# Fitting a nanobody to the helices of a DUF3606 protein

This site on the DUF3606 domain-containing protein from Bradyrhizobium poses a mixed chemical problem. Small hydrophobic side chains lie among polar and charged groups on helices and their adjoining loops, so a binder has to cover the greasy parts without leaving buried polar atoms unpaired.

Target sequence: MLSSRPPRPIRTTLDLANAVQVKSVRRRLRISNTDLVRIVDKIGNSLTAIEKEVEIEKLTVQQCNAKDTPTTLE

Starting nanobody (VHH): QLQLVESGGGLVQAGGSMRLSCAASGSISGYLYGWHRQAPGKQRELVAAIYKEYTIYDDSVKGRFTISRDNTKNTVYLQMNSLKVEDTAVYYCARENPRTGDYDYWGQGTQVTVSS

This is the structural model for those sequences.
């Protein structure tokens, strides 16, 4: 049976001045206020883009913490 | 080694205004600064934060409080308008650690008391 209500819009952008949205995103992505603002400044306020960028940066940190870096021949 | 010193607190009537200052012993550029407050018997909460031209406000103060900074004076400000008794608290200035999201430098705090 089809719903008689239209679906609520999925939030696609972050309003950086909105503390509730910022807090929710920071908790979900486990980043600082500084990093969230820096990322928004870099790539804009698209939630999908922000989430992808956070994931990329966390993977980069993980690789940098490894003892053997990609530039080292063994 | 960064030192933060708050000033500007005191007693004010409800509906009044007050401006807090946070003087840093070094450059404030490149870091996020936040004003926090702790009322008696309550947890400390972020009131407002500023990084570059971006600001973040708690819903309870949005439209009444304005955070700003002057990089040439290494000072962060909190302009508080339309003050309510519920704004009574010790106000702290703090710098966020960008790696952890915790605040790693704090001032001693300045008391703000709003009388009805």
């Amino acid at each position: 049976m089809l719903s008689s209500r239209p679906p609520r819009p999925i939030r696609t952008t972050l309003d950086l001045a909105n503390a509730v949205q910022v807090k929710s995103v920071r908790r979900r992505l486990r980043i600082s206020n500084t990093d969230l603002v820096r990322i928004v400044d870099k790539i804009g306020n698209s939630l999908t883009a922000i989430e992808k960028e956070v994931e990329i940066e966390k993977l980069t940190v993980q690789q940098c913490n490894a003892k053997d870096t990609p530039t080292t021949l063994e | 080694q960064l030192q933060l010193v708050e000033s500007g607190g005191g007693l004010v009537q409800a509906g009044g205004s007050m401006r807090l200052s946070c003087a840093a012993s070094g450059s404030i550029s490149g870091y996020l600064y936040g004003w926090h407050r702790q009322a008696p018997g309550k947890q400390r909460e972020l009131v407002a934060a500023i990084y570059k031209e971006y600001t973040i406000y708690d819903d309870s103060v949005k439209g009444r409080f304005t955070i700003s900074r002057d990089n040439t004076k290494n000072t962060v400000y909190l302009q508080m308008n339309s003050l309510k008794v519920e704004d009574t608290a010790v106000y702290y200035c703090a710098r966020e650690n960008p790696r952890t999201g915790d605040y790693d430098y704090w001032g001693q705090g300045t008391q703000v008391t709003v009388s009805s």

All structures and outcomes here come from computation, not from experiment. Numbering is sequential along each chain and follows no antibody scheme. Each trial is made on the running best, initially the starting nanobody, and compared with it.

## CDR3 and CDR1 around target S32 to T34

The short version for Y103D: likely worse binding. Binder Y103, in CDR3, only grazes target N33, yet with aspartate there the binder has no reliable modelled placement. So small a contact does not explain the result; the ring may help support the loop.

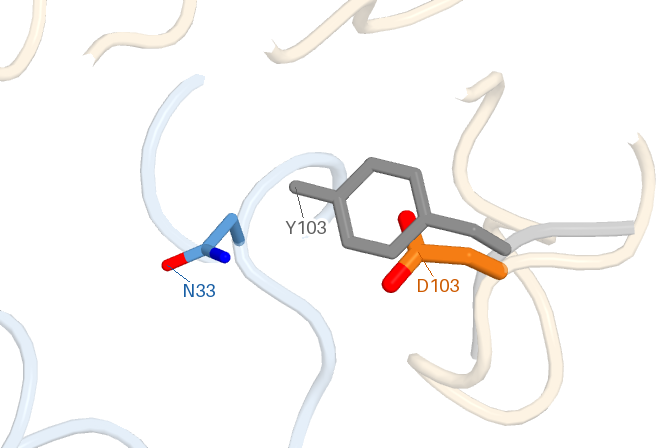
Y103D beside target N33, with the old side chain in gray, the new one in orange and target residues in blue. Only one of the repeated predictions is pictured each time, with dashes for its possible hydrogen bonds; some don't hold up in repeat predictions, and the text doesn't count them.

The binder with L32E should bind the target far less avidly than the running best. Its CDR1 leucine rests against target N33 and T34, whereas the glutamate variant yields no convincing complex. Although those neighbours are polar, partly burying a charge against them is probably costly.

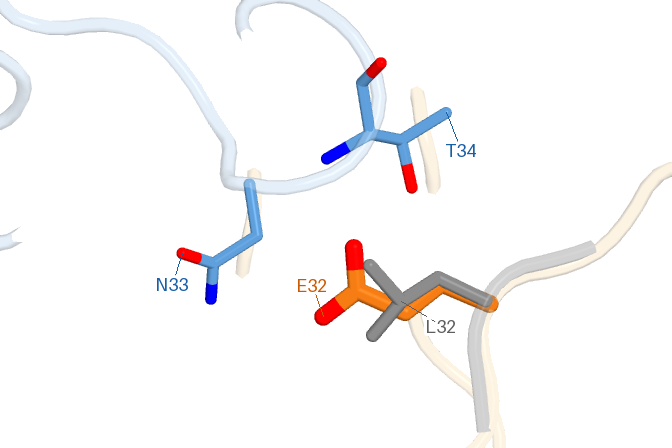
L32E laid onto the earlier design's pose, with target N33 and T34.

In this binder, G101H is predicted to reduce binding. The CDR3 glycine lies just within reach of target R26 and S32. Histidine makes fuller contact with S32, but the backbone hydrogen bond from binder P98 to that serine disappears. Glycine may allow a loop shape that a larger residue disturbs.

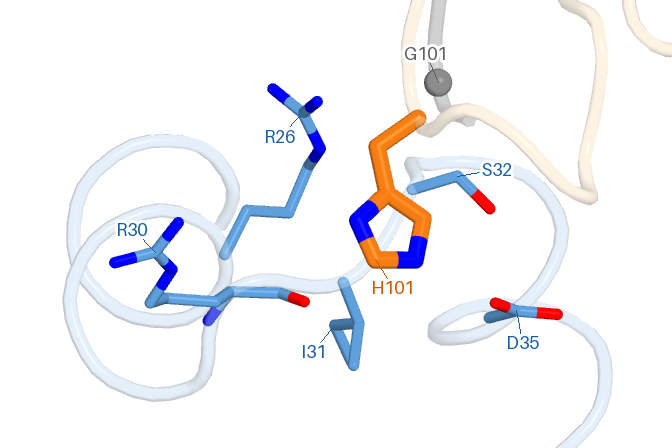
G101H with target R26, R30, I31, S32 and D35.

Modeling suggests that, upon P98T, the binder loses affinity for the target. Threonine preserves this CDR3 position's contact with target T34 but gives up the backbone hydrogen bond to target S32. Proline restricts backbone rotation, so it plausibly holds its carbonyl ready for that bond.

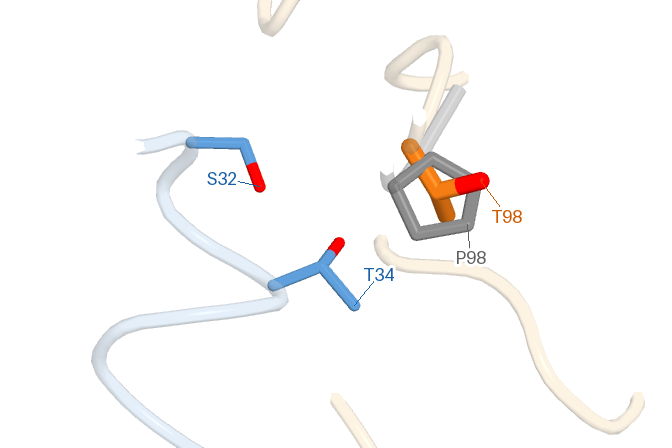
P98T with target S32 and T34.

## CDR2 against target L16, V37 and D41

The Y54D variant is one to drop: it is predicted to bind far worse. Binder Y54 lies against target L16, V37 and D41 and hydrogen-bonds to D41. With aspartate, no dependable binding arrangement emerges. It likely uncovers the hydrophobic pair while bringing a negative charge toward the target's carboxylate.

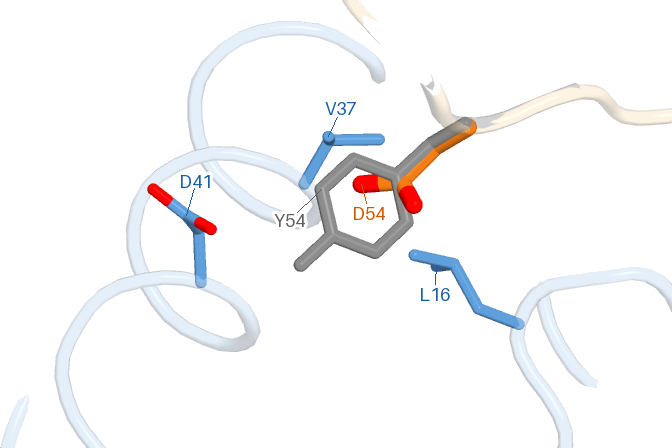
Y54D laid onto the earlier design's pose, with target L16, V37 and D41.

## CDR3 at the start of a target helix

For E96R, the short version is likely worse binding. Binder E96 sits against target S32 and N33 and hydrogen-bonds to both the backbone and side chains of target N33 and T34. With arginine, the nanobody docks differently: R96 forms a salt bridge with target E53, touches target I56 and approaches the like charge of target K42. These contacts apparently do not make up for the original network.

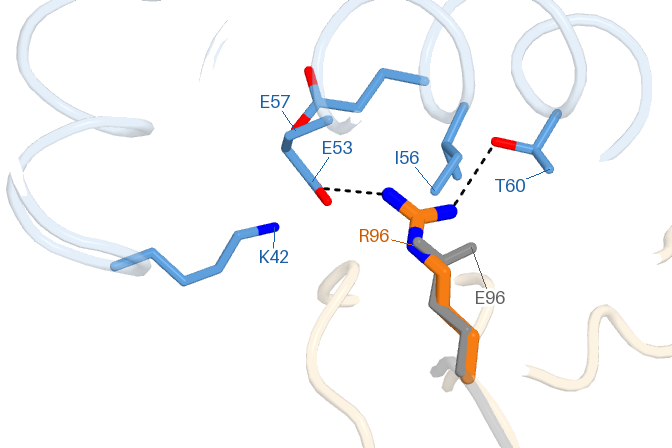
E96R with the old binder laid onto the new pose, showing target K42, E53, I56, E57 and T60.

With E96S, the binder should hold the target much less tightly than the running best, and it cannot be placed with confidence. Target N33 and T34 begin a helix, where exposed backbone NH groups welcome a carboxylate. Serine can hydrogen-bond, but it is neutral and probably too short to reach them.

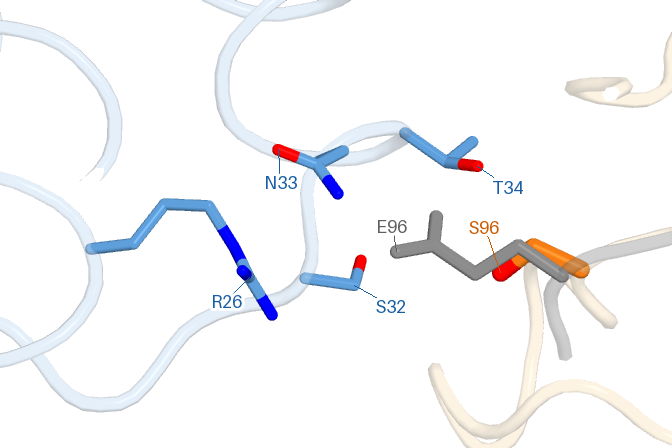
E96S laid onto the earlier design's pose, with target R26, S32, N33 and T34.

## CDR2 near target A17, and CDR1 near target N33

In this binder, Y57F is predicted to boost binding. The CDR2 tyrosine only brushes target A17 and A19, while F57 makes backbone-to-backbone hydrogen bonds with both. Since these bonds belong to the main chain, the effect is presumably indirect: losing the hydroxyl may let the segment settle closer. Y57F is carried forward in the new running best.

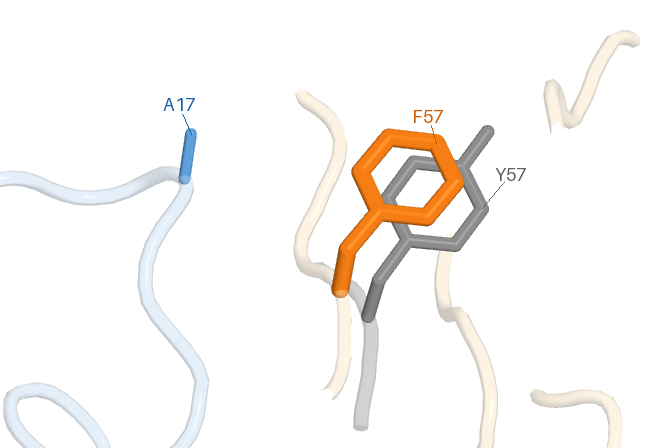
Y57F beside target A17.

Modeling suggests that the binder retains about the same affinity upon L32F. Phenylalanine keeps the contacts with target N33 and T34 and adds target V37. However, binder Y51 loses contact with target T34, and binder I56 with target V22. The gain and losses seem to cancel, and leucine stays.

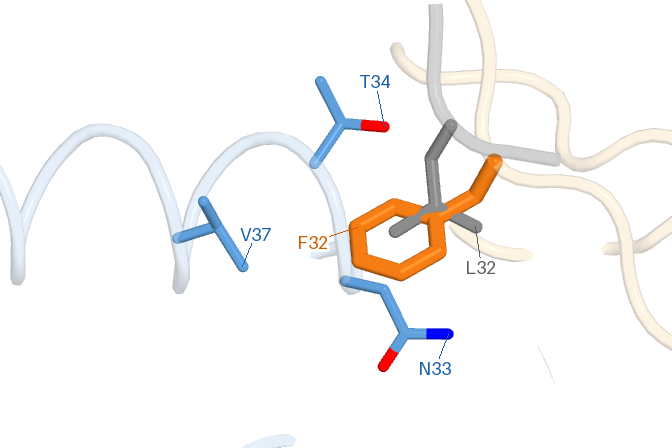
L32F with target N33, T34 and V37.

The F57I variant is a drop, with predicted weaker binding. Isoleucine leans on target A17 and keeps the backbone bond to target A19, but the one to A17 is gone. Binder I56 also gains a contact with target N33. Extra packing appears to be a poor trade for backbone pairing here.

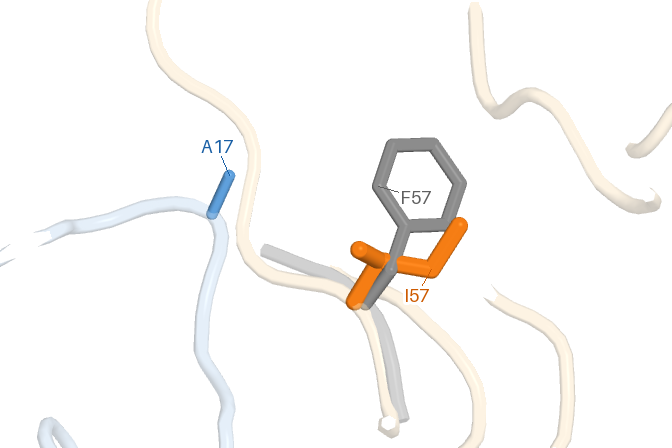
F57I beside target A17.

The short version for L32Y: binding is predicted to be weaker. Like phenylalanine, tyrosine adds target V37 to the N33 and T34 contacts, while binder I56 comes away from target V22. An unfavorable approach between binder E53 and target D41 also vanishes, so the contacts do not readily explain the decline. The added hydroxyl may be awkward to accommodate.

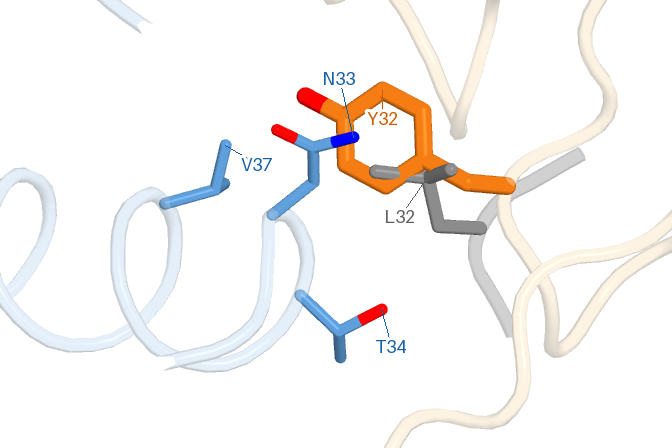
L32Y with target N33, T34 and V37.

The binder with L32E, now tried with F57 present, should bind far less avidly than the running best. Replacing the leucine against target N33 and T34 again leaves no trustworthy complex. Seeing this in both backgrounds strengthens the inference that the position prefers a nonpolar side chain.

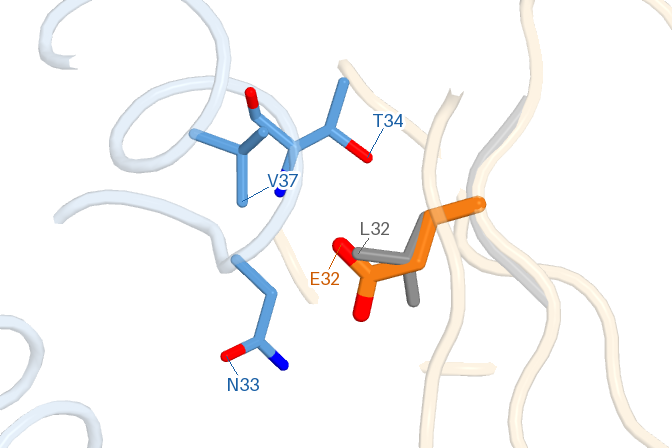
L32E laid onto the earlier design's pose, with target N33, T34 and V37.

## The CDR3 hydrogen-bond network and the edge of CDR2

In this binder, E96Q sharply reduces predicted binding. Glutamine has nearly glutamate's shape, yet the network with target N33 and T34 gives way to an uncertain placement. Reach alone therefore seems insufficient: the helix end probably needs the negative charge, the paired acceptor oxygens, or both.

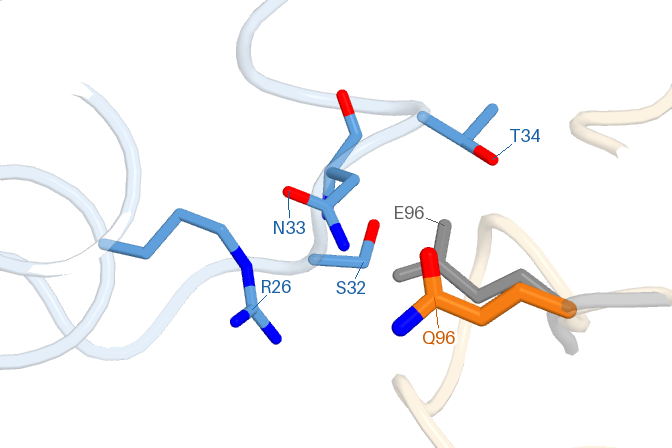
E96Q laid onto the earlier design's pose, with target R26, S32, N33 and T34.

Modeling suggests that, upon D58W, the binder loses a great deal of affinity. The CDR2 aspartate hardly meets target A19. Tryptophan presses against it, and binder I56 gains contact with target V37, but binder F57 loses its backbone bond to target A17. The bulky ring may displace its neighbour, though F57I loses the same bond at less cost, so this is probably only part of the reason.

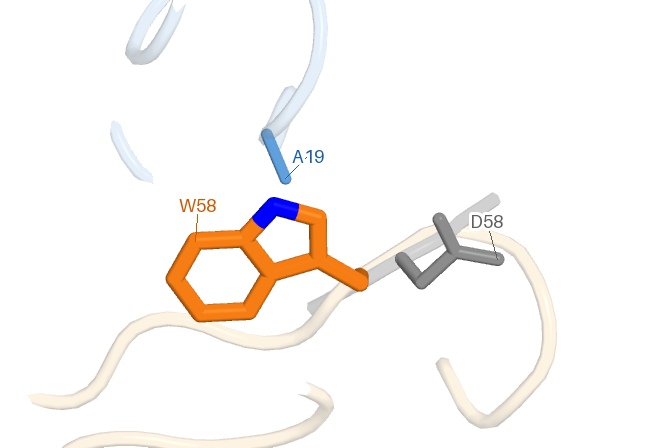
D58W beside target A19.

The E96Y variant is one to discard, as it is expected to bind far worse. No credible docking replaces the one in which glutamate bonds to target N33 and T34. A large neutral ring with a single hydroxyl presumably cannot stand in for the carboxylate.

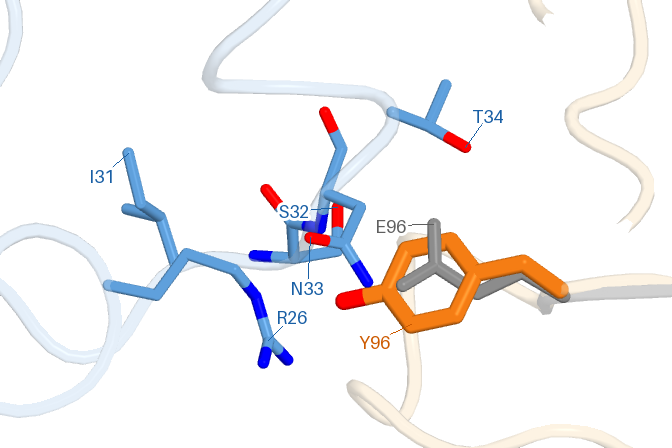
E96Y laid onto the earlier design's pose, with target R26, I31, S32, N33 and T34.

## CDR2 beside target D41

The short version for Y54H: likely better binding. Histidine keeps tyrosine's contacts with target L16, V37 and D41, including the hydrogen bond to D41, so the contacts alone do not explain the gain. The smaller ring may fit better, or a partly protonated imidazole may complement the carboxylate. Either idea is compatible with the poor showing of aspartate, which is negative and has no ring. Y54H joins the running best.

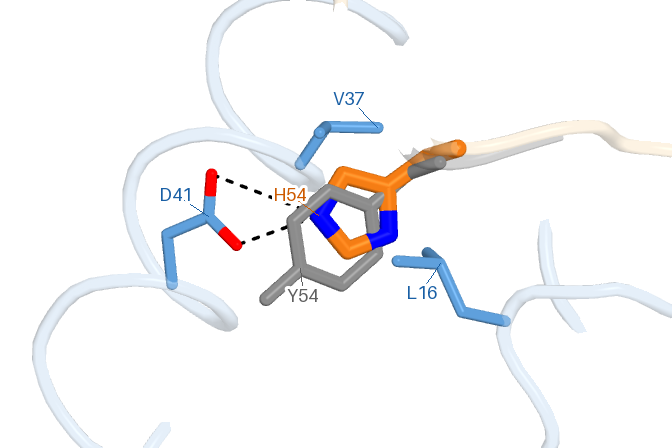
Y54H with target L16, V37 and D41.

## The whole interface

The best design overall is Y54H/Y57F. It is predicted to bind far better than the starting nanobody, with moderate confidence in the modelled interface.

Final sequence: QLQLVESGGGLVQAGGSMRLSCAASGSISGYLYGWHRQAPGKQRELVAAIYKEHTIFDDSVKGRFTISRDNTKNTVYLQMNSLKVEDTAVYYCARENPRTGDYDYWGQGTQVTVSS

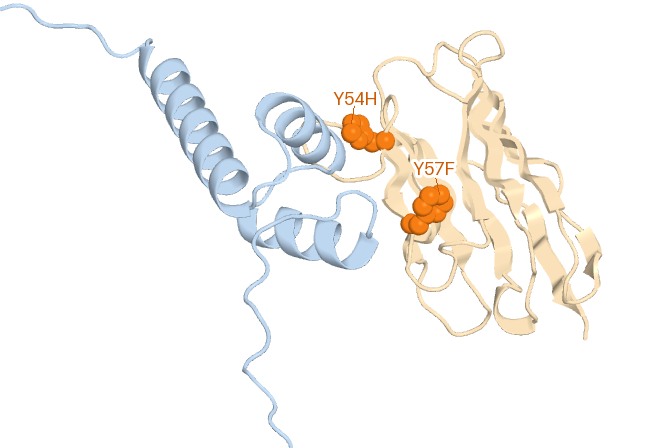
The final complex, with the target in pale blue, the binder in pale orange and the Y54H/Y57F side chains as orange spheres.

The predictions favor a glutamate at binder position 96, facing the helix start at target N33 and T34; serine, glutamine, tyrosine and arginine all fall short. Nearby, they favor keeping binder P98 and G101, whose backbones bond to target S32 and R26 respectively in the final model, as well as binder Y103. Binder position 32 does best with a nonpolar residue, leucine or phenylalanine.

In CDR2, the predictions favor a hydrogen-bonding ring at 54 facing target D41, with histidine ahead of tyrosine, and phenylalanine at 57, where the backbone pairs with target A17 and A19. Binder Y51 covers target T34 and V37, binder I56 covers target A19 and V22, and the binder's framework D59 hydrogen-bonds to target N18, though no trial tests these three directly.

The changes to avoid, going by the predictions, are acidic residues at binder positions 32, 54 and 103, and substitutions such as G101H, F57I and D58W that add packing at the expense of a backbone hydrogen bond.